Biochemist: The target is a HIT domain-containing protein from Gammaproteobacteria, possibly just one domain of it. Its sequence is: MTTFALDPKLEADTFTIAESECNLLLLMNDVRYPWCILVPKRANTQEIYQLPRAEQIQLLTESSLLAETLMDEFILDKMNIGALGNVVSQLHIHHVGRTTTDDAWPNPVWGHSAAKAYSVKQKTETTRQIAHPHLTELFNFR

Our starting minibinder, 72 residues long, is: LLSGLKLLERERIRFKDEDGDDVVIIIDTYAIPGGVLLVKTTIKRRKKPDDDDDDGNKYEYTTKTYYKIVLV

Where does it sit?

Structural biologist: Its strands lie against the target's acidic helix bearing Glu68, Asp72, Glu73 and Phe74, and the adjoining Ile75, Leu76 and Asp77. Every structure and binding change here is computed, not measured.

Biochemist: The first mutant puts lysine in place of Arg46, aspartate in place of Gly56 and glutamate in place of Tyr61. Arg46 and Tyr61 hydrogen-bond to target Phe74's backbone; Gly56 grazes target Lys116. Would that be expected to raise or lower binding?

Structural biologist: Lower it sharply, the prediction says. No reliable pose emerges. Added negative charge may suit this acidic site poorly, but the mutations can't be separated.

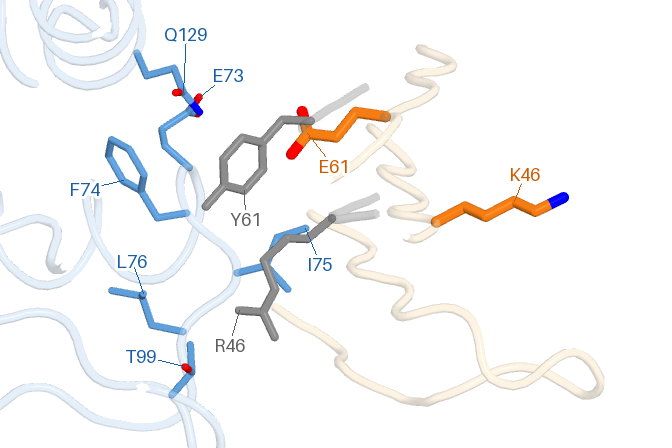
Glutamate in place of Tyr61 and lysine in place of Arg46 near target Phe74 and Ile75, with old side chains gray, new ones orange and target residues blue. Only one of the repeated predictions is pictured each time, with dashes for its possible hydrogen bonds; the text goes by what most predictions agree on, which may be fewer bonds.

Biochemist: Take histidine in place of Lys44, glutamine in place of Asp54 and lysine in place of Tyr61. Lys44 salt-bridges target Glu73, and Asp54's backbone bonds to target Lys116. Does this reduce predicted binding?

Structural biologist: Yes, greatly, leaving no trustworthy pose. Both mutants remove Tyr61's ring from target Phe74 and Gln129, a possible shared cause.

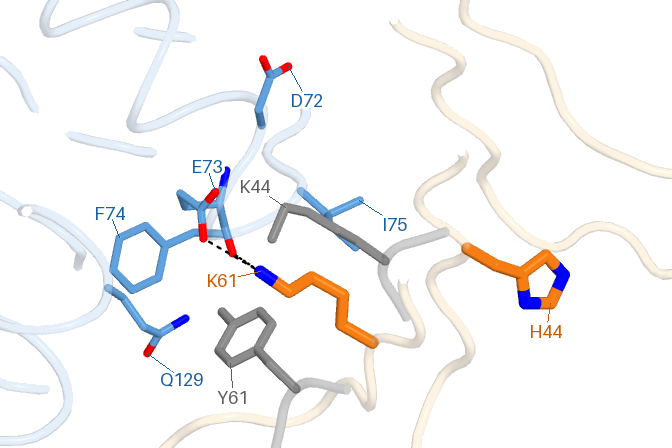
Lysine in place of Tyr61 and histidine in place of Lys44, near target Glu73 and Phe74.

Biochemist: Leucine in place of Ile26, which touches target Asp72, serine in place of Val36, which has no steady contact, and isoleucine in place of Lys44: good idea or bad?

Structural biologist: Neither, really; predicted binding holds. Leu26 still meets Asp72, and Ile44 rests against target Glu73 and Ile75, so Lys44's salt bridge seems dispensable.

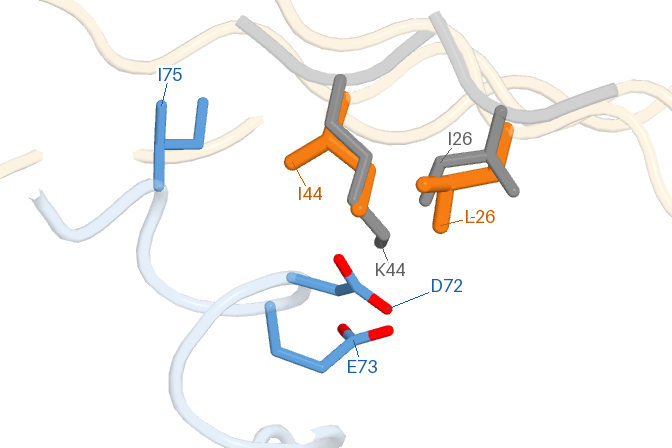
Isoleucine in place of Lys44 and leucine in place of Ile26, beside target Asp72, Glu73 and Ile75.

Biochemist: Try isoleucine in place of Arg14, arginine in place of Gly56 and phenylalanine in place of Tyr59. Arg14 bonds to target Asp77 and nearby backbone, Tyr59 to target Thr101. Is modelled binding impaired?

Structural biologist: Severely, the prediction says, with no dependable pose. Neither Ile14 nor Phe59 can make side-chain hydrogen bonds, which may matter, though no mutation is isolated.

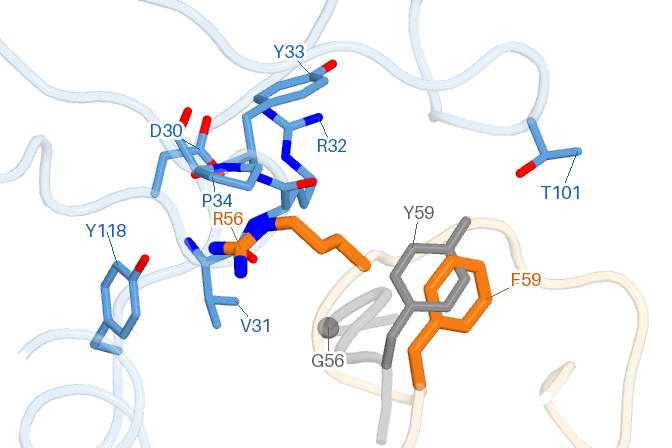
Arginine in place of Gly56 and phenylalanine in place of Tyr59, laid onto the earlier pose near target Arg32 and Thr101.

Biochemist: Binder Asn57 touches target Arg32 and hydrogen-bonds to target Asp103. Estimate whether alanine in place of Asn57 improves, impairs or maintains predicted binding.

Structural biologist: Likely maintains. Ala57 has no lasting contact, suggesting those loop interactions contribute little.

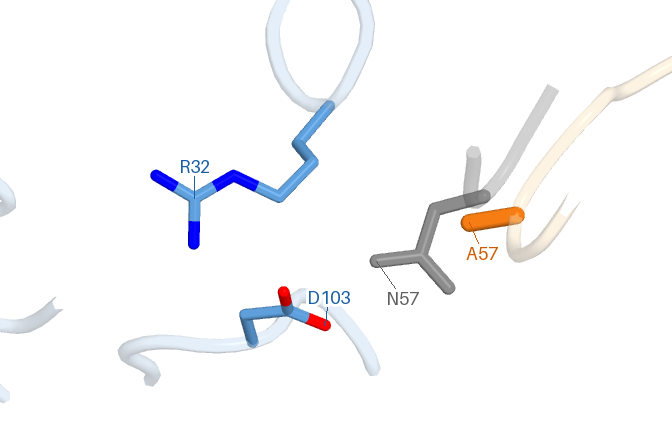
Alanine in place of Asn57, near target Arg32 and Asp103.

Biochemist: Does proline in place of Lys58, which hydrogen-bonds to target Thr126, cost us anything?

Structural biologist: No predicted cost. That bond goes, as does binder Asp54's to target Lys116; perhaps water replaces them easily.

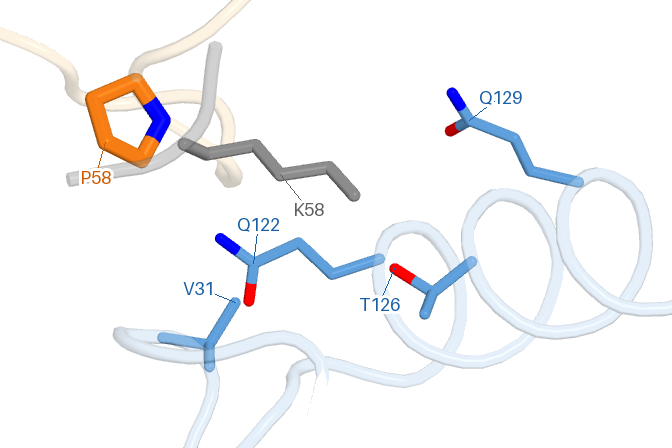
Proline in place of Lys58, near target Gln122 and Thr126.

Biochemist: Binder Arg46 bonds to the backbone of target Phe74 and Ile75. Would tyrosine in place of Arg46 be expected to raise or lower binding?

Structural biologist: Lower it drastically, by prediction, without a convincing pose. Arginine's charged, branched tip suits backbone carbonyls at a helix end, and tyrosine probably can't imitate it.

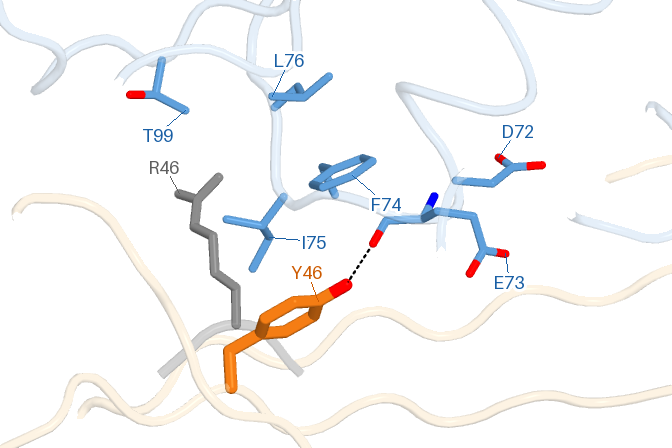
Tyrosine in place of Arg46, near target Phe74, Ile75 and Thr99.

Biochemist: Does asparagine in place of Arg12, which salt-bridges target Glu68 and Asp72, reduce computed binding?

Structural biologist: Yes, a large predicted loss, with no credible pose. Short, neutral asparagine presumably can't engage those carboxylates as arginine does.

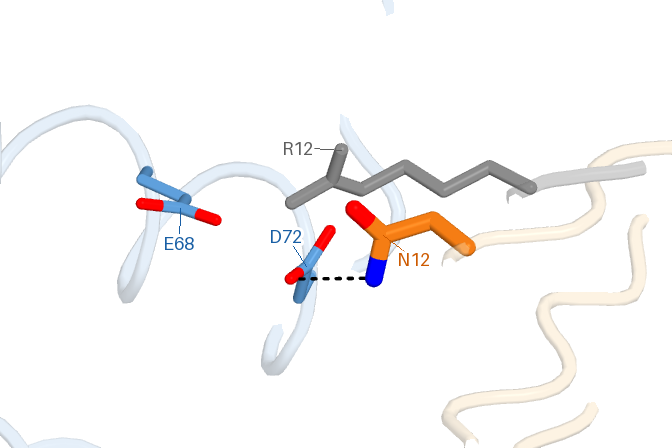
Asparagine in place of Arg12, near target Glu68 and Asp72.

Biochemist: Alanine in place of Val24, which lies against target Ile75: good idea or bad?

Structural biologist: Good idea; predicted affinity rises, making this the current lead. Ala24 still touches Ile75, while binder Lys58 gains a salt bridge to target Glu125. A smaller side chain may let the strand settle better.

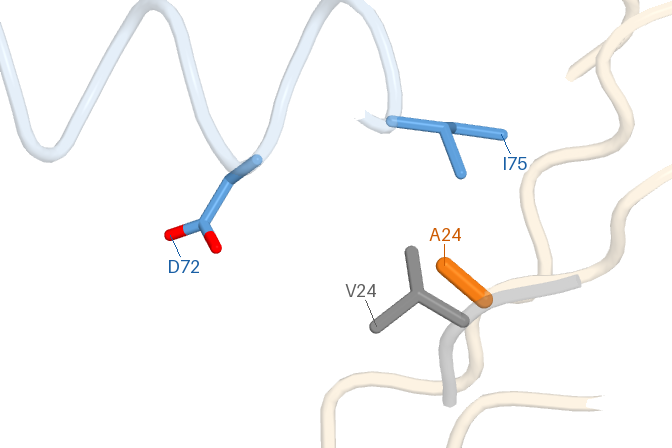
Alanine in place of Val24, near target Asp72 and Ile75.

Biochemist: On that lead, is modelled binding impaired by alanine in place of Asp22, which only brushes target Ile75?

Structural biologist: Not at all; it's predicted to be enhanced, so we carry it forward. Ala22 nestles against Ile75, plausibly a better partner for a methyl than a carboxylate. The pose shifts: binder Arg12 gains packing against target Glu68 and Asp72, while binder Arg14 and Lys44 lose their salt bridges.

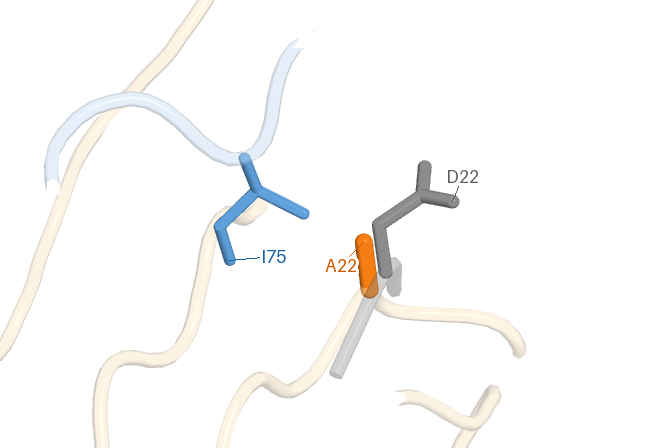
Alanine in place of Asp22, beside target Ile75.

Biochemist: Binder Gly4's backbone hydrogen-bonds to target Glu137. Estimate the effect of lysine in place of Gly4.

Structural biologist: It's predicted to impair binding. Lys4 finds no stable partner, the pose moves, and Arg12 loses that packing. This loop may need glycine's flexibility.

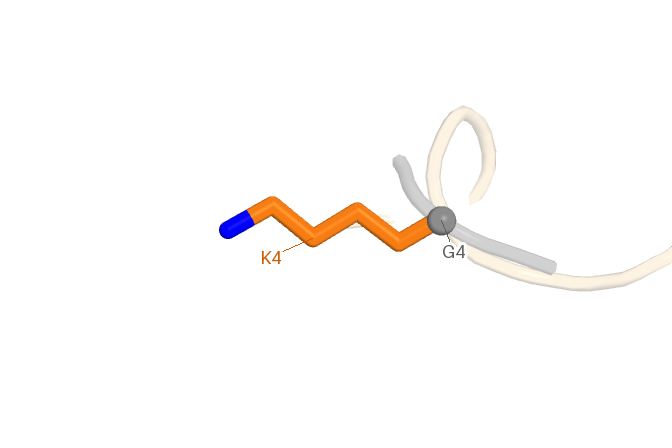
Lysine in place of Gly4, with the old binder laid onto the new pose.

Biochemist: Combine lysine in place of Gly4 with tryptophan in place of Ile43 and tyrosine in place of Asp55. Ile43 contacts target Glu73 and Ile75; Asp55 bonds to target Gln122. Any cost?

Structural biologist: Yes, predicted binding falls below the current lead's. Trp43 additionally reaches target Gln129, while Tyr55 merely skims target Lys116. Lys4 alone could explain the drop.

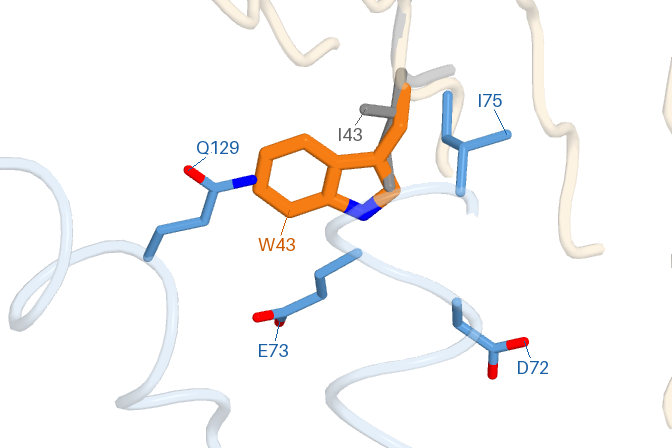
Tryptophan in place of Ile43, near target Glu73, Ile75 and Gln129.

Biochemist: Would leucine in place of Ile26, by itself, be expected to raise or lower binding? Ile26 still touches target Asp72.

Structural biologist: Neither, most likely. Leucine keeps that contact, apparently filling the space equally well.

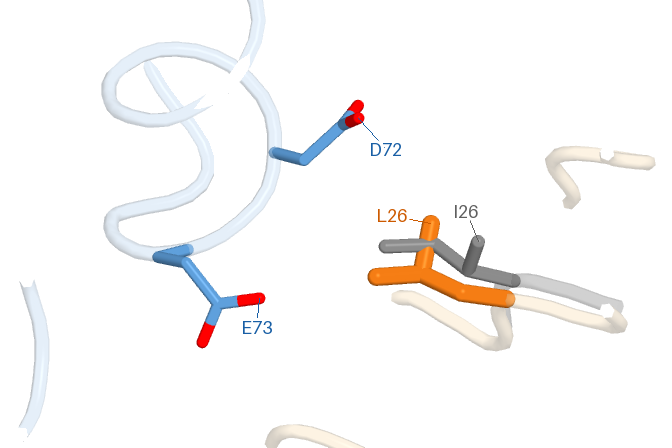
Leucine in place of Ile26, near target Asp72 and Glu73.

Biochemist: Now combine leucine in place of Ile26, alanine in place of Asn57 and proline in place of Lys58. In the current lead, Asn57 touches target Val31 and Lys58 salt-bridges target Asp103. Does this reduce computed binding?

Structural biologist: No, predicted binding increases, and this becomes the current lead. Leu26 stays on target Asp72, Ala57 meets target Gln122, and Pro58 lies against target Arg32. A stiffer loop might help, but each mutation looked neutral alone, the loop ones on the starting design, so none earns sole credit.

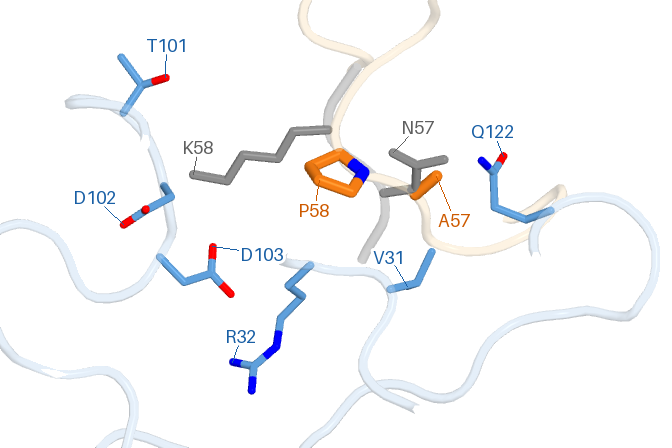
Proline in place of Lys58 and alanine in place of Asn57, near target Arg32 and Gln122.

Biochemist: Consider phenylalanine in place of Leu7, threonine in place of Asp50 and threonine in place of Lys64. Leu7 grazes target His134; the others have no steady contacts. Good idea or bad?

Structural biologist: Bad idea; predicted binding drops. Phe7 leans on His134 and the threonines stay unengaged, but binder Gly4 loses target Glu137, and binder Ala22 loses target Ile75. The contacts don't identify a culprit.

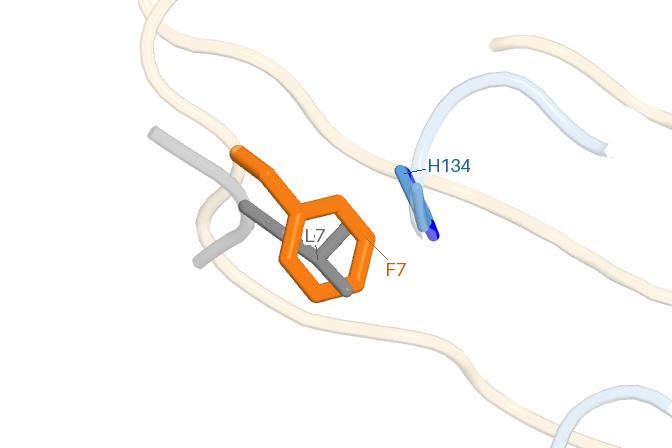
Phenylalanine in place of Leu7, beside target His134.

Biochemist: Try lysine in place of Arg12, glutamate in place of Pro58 and histidine in place of Tyr59. These positions engage target Glu68 and Asp72, Arg32, and Thr99 and Thr101, respectively. Is modelled binding impaired?

Structural biologist: Yes, heavily, in the prediction, and no reliable pose remains. Lysine may not bridge the acids as arginine does, though either other mutation could be responsible.

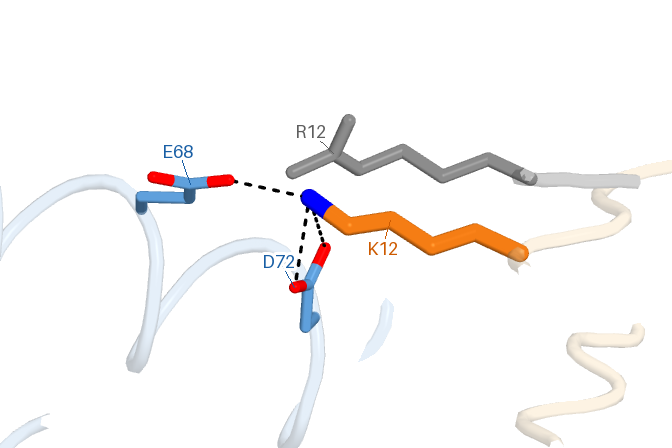
Lysine in place of Arg12, near target Glu68 and Asp72.

Biochemist: Estimate the effect of lysine in place of Ser3, phenylalanine in place of Leu7 and asparagine in place of Asp21. Ser3 brushes target Glu137, Leu7 grazes target His134, and Asp21 has no steady partner.

Structural biologist: Binding is expected to be maintained. Phe7 again meets His134, while Lys3 and Asn21 stay unengaged. Gly4's bond to Glu137 disappears, so it seems dispensable, and Phe7 looks tolerable.

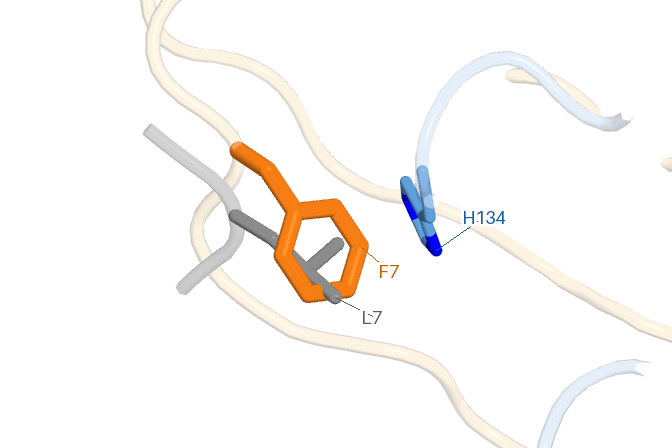
Phenylalanine in place of Leu7, next to target His134.

Biochemist: Which design is best overall?

Structural biologist: The one carrying Ala22, Ala24, Leu26, Ala57 and Pro58, predicted to bind far better than the start, with a confidently modelled interface: LLSGLKLLERERIRFKDEDGDAVAILIDTYAIPGGVLLVKTTIKRRKKPDDDDDDGAPYEYTTKTYYKIVLV

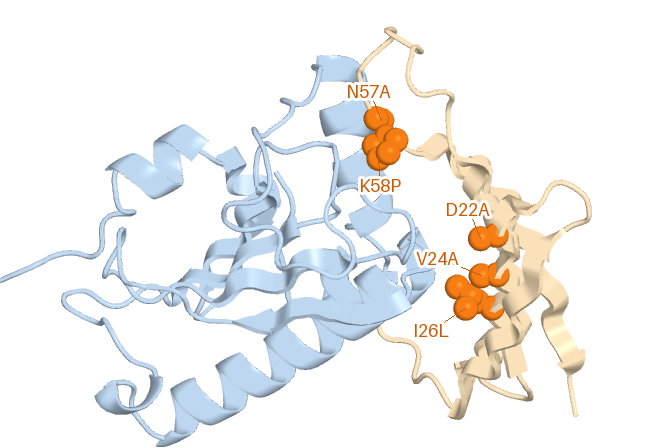
The final complex, target pale blue and binder pale orange, with side chains that differ from the start as orange spheres.

Biochemist: So what does this target want?

Structural biologist: The predictions favor arginines along its acidic helix: binder Arg12 against target Glu68 and Asp72, flanked by Arg10 on Asp72 and Arg14 on the backbone of target Met71 and Leu76. Binder Arg45 takes over Arg46's bonds to target Phe74 and Ile75 in the final model, so an arginine there seems the lasting requirement.

They also favor small nonpolar residues at binder positions 22 and 24 against target Ile75, and leucine or isoleucine at 26. Ala57 and Pro58 suit the loop in that setting. The models support keeping Tyr59 by target Thr99 and Thr101, and Tyr61 by target Phe74, although neither is changed alone. They argue against replacing Arg12 or Arg46, restoring the acid at 22, or putting lysine in place of Gly4.